Side-chain swaps in a minibinder against NADPH-dependent 7-cyano-7-deazaguanine reductase

The target, a bacterial NADPH-dependent 7-cyano-7-deazaguanine reductase: MKEQEFRALGRPMNAPSKELDTFPTPEHVTLVRFTSDELSAFCPVTHQPDFYKLDLEYVPNERCIESKSLKLYLWSFREEQCFGEALASTIAKDIVAAIDPHSVKVTLTQNIRGGLQLTAVAELHRKSA

The starting 90-residue minibinder: GVYTREEFDEIKEKYDAFVENGGSDEYMHEFLKTIARYMRDEDWKKYAKDFVKINKEFDEDFDEEKEKKEEKKLLKKIVKGLKKQVDENQ

Folding the sequences together gives this model.
């Protein structure tokens, strides 16, 4: 009862989770793209949050990522410590594991710090038959 | 979003520890982890926008002391706003 109460009181239906829900790719959908300004993880060096603009793009095979689960998935990184390069790689691999797309491209653009701006791109392609 | 008294008490405990220990980086990190865990999406989005704005404003000036002061002000504002939400639901 208390666990359900916590979820209802500010965590709609689910807590953050690495689990990605999927659904069958509708006919004629050849490209899916998500953007977000809210992705964050802690810097392993400074221990302060880094914020990223996410551009997630994939060519669906049989299944697409359900958008609410993706929001909870992205939330799940808030407490994690990782470099942006590793974060991009992790997201790309998790998308592949969830839906086996023909291709996925994750572009993370970190907010400027110290006069530098990190952009990390992780890209995976399914082998052709 | 609506926070429980229990959730706010944990956030407040970590914030108070941060303040009582001179605003040290270690206690700041523990507080930041706690709000990262509990903050509802809409509040987290607002925090992210304000934090990014502070970083951009001071990045070219390289004024780390002034930037840290503004970040601490933001954290205080967050705790005050959360307290108001919890008190209004009581």
């Amino acid at each position: 009862m208390k666990e359900q109460e916590f979820r209802a009181l500010g965590r709609p239906m689910n807590a953050p989770s690495k689990e990605l829900d999927t659904f069958p790719t509708p006919e004629h959908v050849t490209l899916v793209r998500f953007t977000s300004d809210e992705l964050s993880a802690f810097c392993p060096v400074t221990h302060q949050p880094d914020f990223y603009k996410l551009d997630l793009e994939y060519v669906p095979n049989e299944r697409c990522i359900e958008s609410k689960s993706l929001k909870l998935y992205l939330w799940s990184f808030r407490e994690e410590q990782c470099f942006g390069e590793a974060l991009a790689s992790t997201i790309a691999k998790d998308i592949v594991a969830a839906i086996d797309p023909h291709s996925v491209k994750v572009t993370l653009t970190q907010n400027i710090r110290g006069g530098l701006q990190l952009t990390a791109v992780a890209e995976l392609h399914r082998k052709s038959a | 979003g609506v926070y429980t008294r229990e959730e706010f008490d944990e956030i407040k405990e970590k914030y108070d520890a941060f303040v009582e220990n001179g605003g040290s980086d270690e206690y700041m990190h523990e507080f930041l982890k706690t709000i990262a865990r509990y903050m509802r999406d809409e509040d987290w989005k607002k925090y992210a926008k304000d934090f990014v704005k502070i970083n951009k404003e001071f990045d070219e000036d390289f004024d780390e002391e002034k930037e840290k002061k503004e970040e601490k002000k933001l954290l205080k504002k967050i705790v005050k706003g959360l307290k108001k939400q919890v008190d209004e639901n009581q």

The site combined a nonpolar patch, formed by the target's Phe42, Pro49 and Phe51, with its charged Glu38, Arg78 and Glu79. The binder's second helix lay against target Phe42, His47, Arg78 and Glu79, while its third ran past target Glu38 and Phe51 toward the loop around Arg113. All structures and binding effects described here were computed, and none was measured.

The first variant carried L32I, at a binder leucine that rested on target Phe42. Computed binding was essentially unchanged, and the starting design remained the current lead. Isoleucine kept that contact and reached target Pro49, but binder Ala36 lost touch with Phe42, so gains and losses may have cancelled.

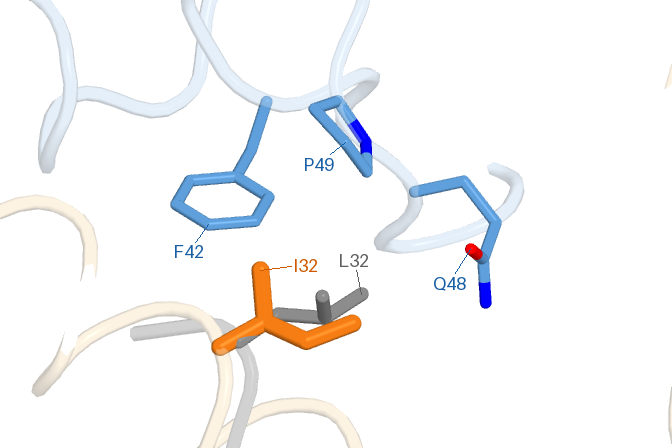
L32I beside target Phe42 and Pro49, with the old side chain in gray, the new one in orange and target residues in blue. The close-ups each come from a single predicted structure, whose polar contacts are dashed; the text counts only contacts that most of the models share.

D41S replaced an aspartate in the binder's third helix that formed a salt bridge with target Arg78. The predicted effect was positive, and this variant became the current lead. Ser41 hydrogen-bonded to target Glu38, and binder Lys45 gained a salt bridge to target Asp37. A neutral hydroxyl probably suited the neighborhood of Glu38 better than another negative charge.

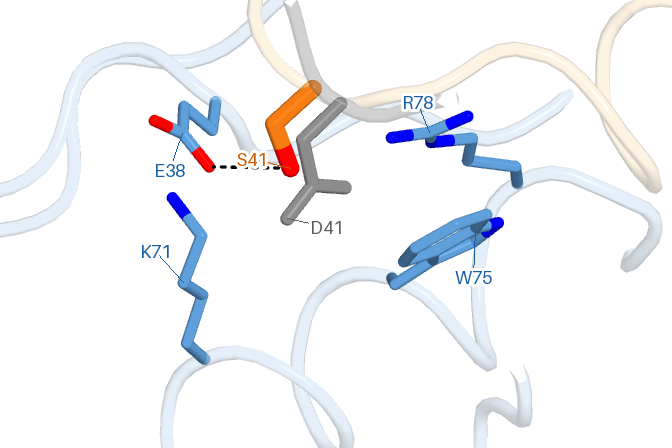
D41S with target Glu38, Trp75 and Arg78.

H29F changed a second-helix histidine that touched target Phe42 and His47 and hydrogen-bonded to the target's Gln81 and His47 backbone. The variant scored below the current lead. Phenylalanine contacted the same residues without the hydrogen bonds, and the binder shifted, losing some packing against target Pro49 and Phe51. Either loss could have contributed.

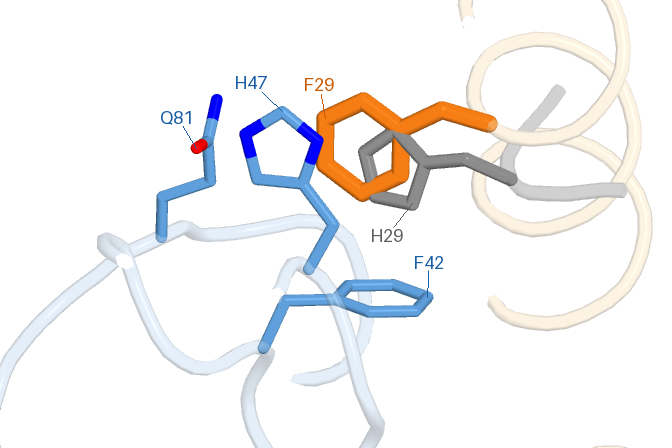
H29F with target Phe42, His47 and Gln81.

R37M/R40L/A48E altered binder Arg37, which met target Trp75 and Glu79; Arg40, a loop residue near target Arg11 and Asn14; and Ala48, which sat on target Phe51. Computed binding went down sharply, and the binder could not be placed reliably. Losing the arginine beside Glu79 or pressing a carboxylate against an aromatic ring were both plausible causes.

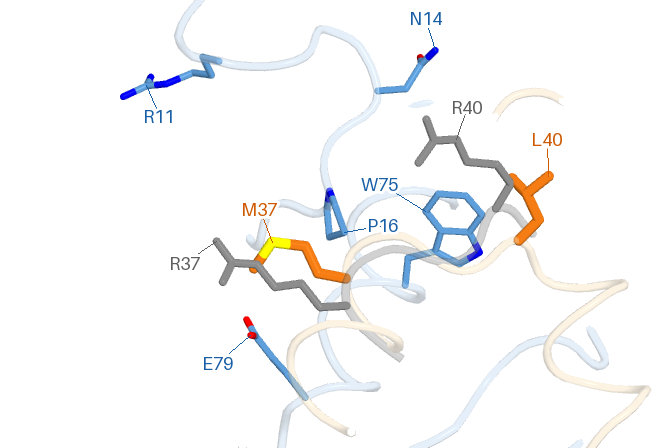
R37M and R40L with target Arg11, Asn14, Trp75 and Glu79.

L32V/R37N/A48I changed binder residues that touched target Phe42, Glu79 and Phe51, respectively. This variant was predicted to bind far more weakly. With no dependable model of the complex, the effect of removing Arg37 could not be separated from those of shortening Leu32 and enlarging Ala48.

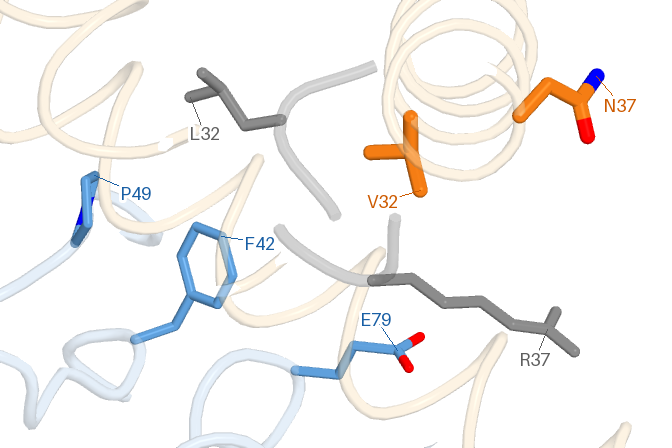
L32V and R37N laid onto the earlier design's pose, with target Phe42, Pro49 and Glu79.

R37E reversed the charge of the second-helix arginine that lay against target Glu79. The predicted effect was strongly negative, and no clear binding arrangement emerged. Repulsion between the two glutamates was a likely reason. Because a single swap here was enough, losing Arg37 may also have hurt the two preceding variants.

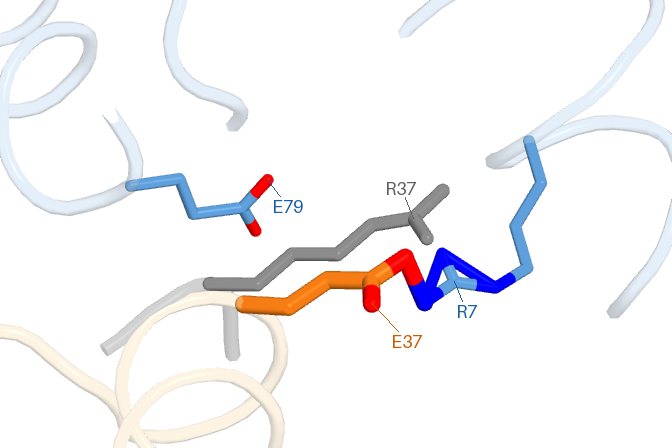
R37E with target Arg7 and Glu79.

H29K/N55A/D59R replaced the binder histidine at target His47 and two third-helix residues that only grazed the target's Arg113, Gly114 and Gly115. It scored far below the current lead and gave no trustworthy pose. An arginine near target Arg113 might have been repelled, but no swap was tested separately.

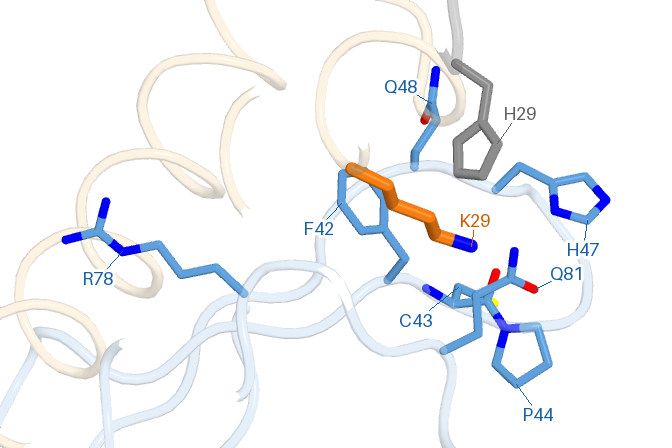
H29K laid onto the earlier design's pose, with target Phe42, His47 and Gln81.

R40A/K45H/F51M changed binder Arg40, beside target Asn14; Lys45, paired with target Asp37 and Glu38; and Phe51, which lay on the target's Gln48, Pro49 and Phe51. Computed binding fell steeply. In a shifted pose, binder Ala40 hardly reached the target, His45 touched target Asp37 without either salt bridge, and Met51 made no lasting contact. The lost charge pairs and aromatic packing may both have mattered.

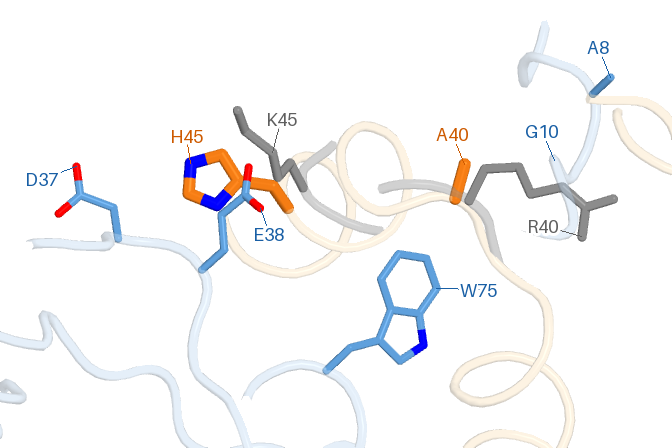
R40A and K45H, with the old binder laid onto the new pose, near target Gly10, Asp37, Glu38 and Trp75.

D9E lengthened a residue in the binder's first helix that had no stable contact with the target. The predicted effect was neutral, and the swap was not kept. Glutamate likewise stayed clear of the interface, which probably explained the result.

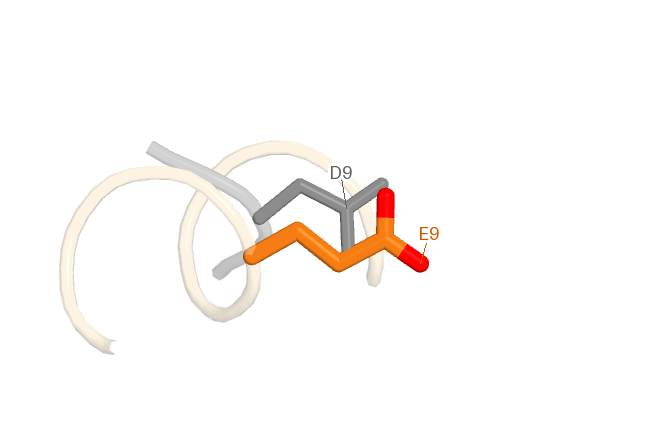
D9E, with no target residue close enough to be drawn.

K33A/A36I/R40P replaced binder Lys33 and Ala36, both against target Phe42, along with the loop residue Arg40. Ala36 also touched target Arg78 and made a backbone hydrogen bond with it. The variant was predicted to bind much more weakly, and its placement was uncertain. Isoleucine may have crowded a close approach, proline may have distorted the loop, or the lysine's packing may have been missed.

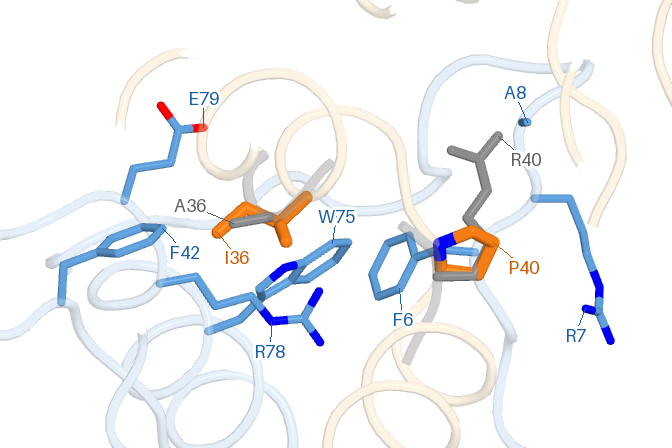
A36I and R40P with target Phe42, Trp75, Arg78 and Glu79.

H29E put a carboxylate in place of the binder histidine that met target Phe42, His47 and Gln81. It scored about level with the current lead and was not carried forward. Glutamate lost the Phe42 contact but still touched His47 and hydrogen-bonded to Gln81, suggesting that a ring was not essential here.

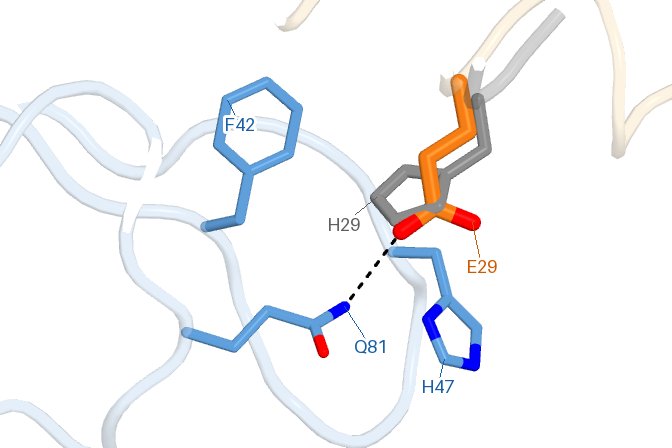
H29E with target Phe42, His47 and Gln81.

A36L/S41D/D59R enlarged the binder alanine on target Phe42 and Arg78, reverted the serine bonded to target Glu38, and reversed a charge near target Gly114. The predicted effect was large and negative, with no reliable pose. The return to Asp41 undid an earlier gain, while bulk at position 36 and arginine at 59 had each appeared in another low-scoring combination. Their individual shares remained unknown.

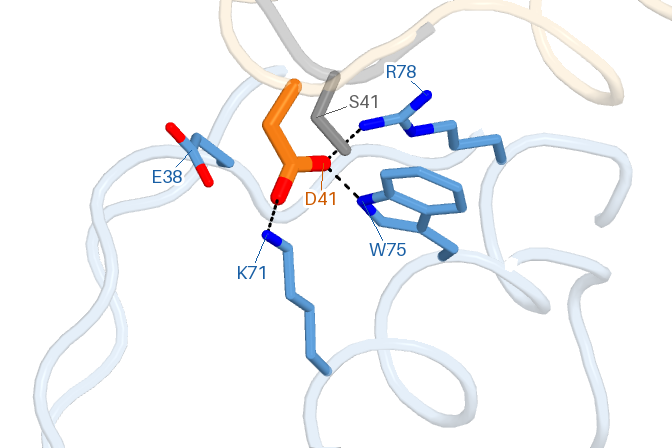
S41D with target Glu38, Trp75 and Arg78.

H29F/K45Y/K56E changed the binder histidine at target His47, the lysine paired with target Asp37 and Glu38, and a third-helix lysine with no steady partner. Computed binding went up substantially, making this the current lead. Binder Tyr45 lay across target Glu38, Ser40 and Phe51 and hydrogen-bonded to the backbone of target Leu39. Binder Glu56 formed a salt bridge with target Arg113, and Phe29 touched target Phe42, His47 and Gln81. The pose shifted, moving binder Trp44 from target Phe51 onto Phe42 and Pro49. Since H29F alone had lowered computed binding, the gain probably came from the other swaps or from the combination.

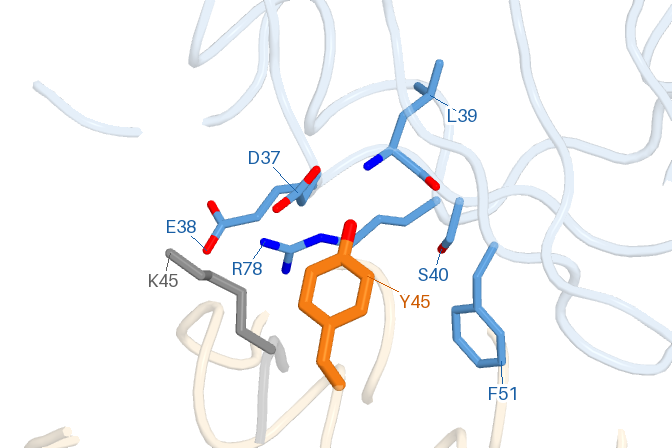
K45Y with target Glu38, Leu39, Ser40 and Phe51.

Y45K reverted only the tyrosine that lay along target Glu38, Leu39 and Ser40. The variant scored far below the current lead. Lysine regained a salt bridge to target Asp37 but lacked the backbone hydrogen bond, and binder Lys49 and Val52 came away from target Phe51. This isolated Tyr45 as important, probably because its ring and hydroxyl fitted the target strand better than a flexible, charged chain.

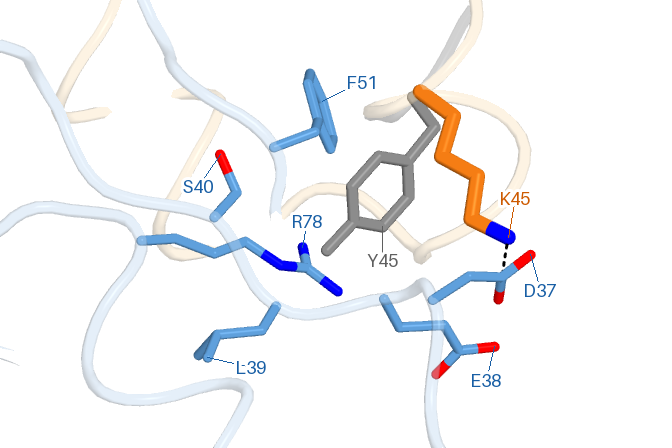
Y45K with target Asp37, Glu38, Leu39, Ser40 and Phe51.

F29K/L32V/Y45K joined the same reversion to swaps of two binder residues resting on target Phe42. Much weaker binding was predicted. The binder moved, its Lys29 touched only target His47, and its Trp44 lost target Phe42, Pro49 and a hydrogen bond to Ser40. Removing the tyrosine could have accounted for the drop, leaving the cost of the other swaps unclear.

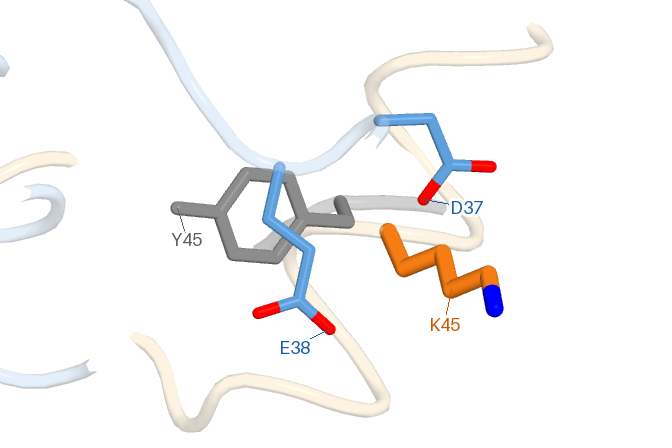
Y45K, with the old binder laid onto the new pose, beside target Asp37 and Glu38.

D50E lengthened an aspartate in the binder's third helix that made no persistent target contact. The variant was predicted to bind more tightly and became the current lead. Glu50 had no steady partner either, although binder Val52 now touched target Arg113 and binder Asn55 hydrogen-bonded to it. The contacts did not explain how the swap produced this change.

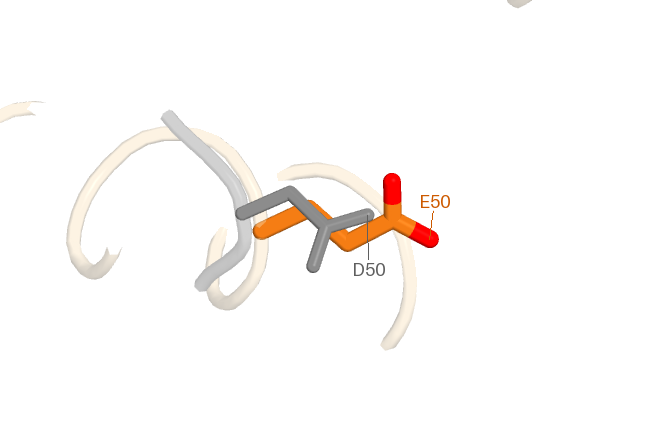
D50E, with no target residue near enough to be shown.

The best design overall carried H29F/D41S/K45Y/D50E/K56E and scored far above the start, with a confidently predicted interface: GVYTREEFDEIKEKYDAFVENGGSDEYMFEFLKTIARYMRSEDWYKYAKEFVKINEEFDEDFDEEKEKKEEKKLLKKIVKGLKKQVDENQ

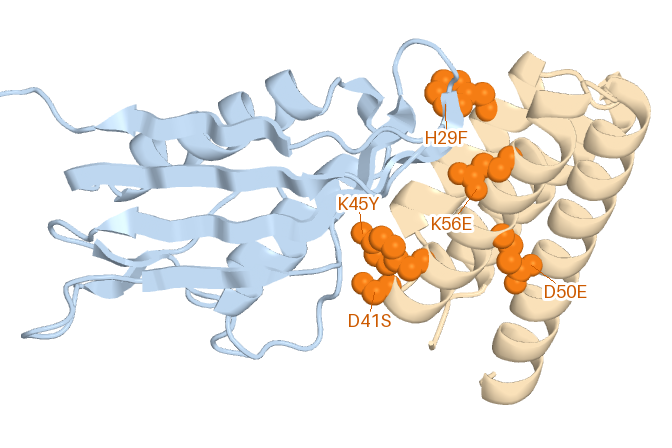
The whole final complex, with the target in pale blue, the binder in pale orange and side chains that differ from the start as orange spheres.

Against this target, the predictions favored nonpolar packing on Phe42, Pro49 and Phe51, bordered by matched polar contacts. Binder Phe29, Leu32, Lys33, Ala36 and Trp44 covered target Phe42, while the binder's Ala48, Phe51 and Val52 gathered around target Pro49. The best-supported choices in the binder were tyrosine at 45 to pack on the target strand and bond to its backbone, arginine at 37 beside target Glu79, and a small neutral hydroxyl at 41 beside target Glu38. Glutamate at 50 helped for unclear reasons, and glutamate at 56 complemented target Arg113 but was never tested alone. Binder position 32 tolerated isoleucine, and position 29 tolerated glutamate, whereas phenylalanine there was retained only in combination.

The predictions disfavored acidic residues at binder positions 37 and 41, and lysine in place of Tyr45. On the weaker evidence of combined swaps, they also favored keeping binder positions 36 and 48 small, keeping 51 aromatic, and avoiding arginine at 59.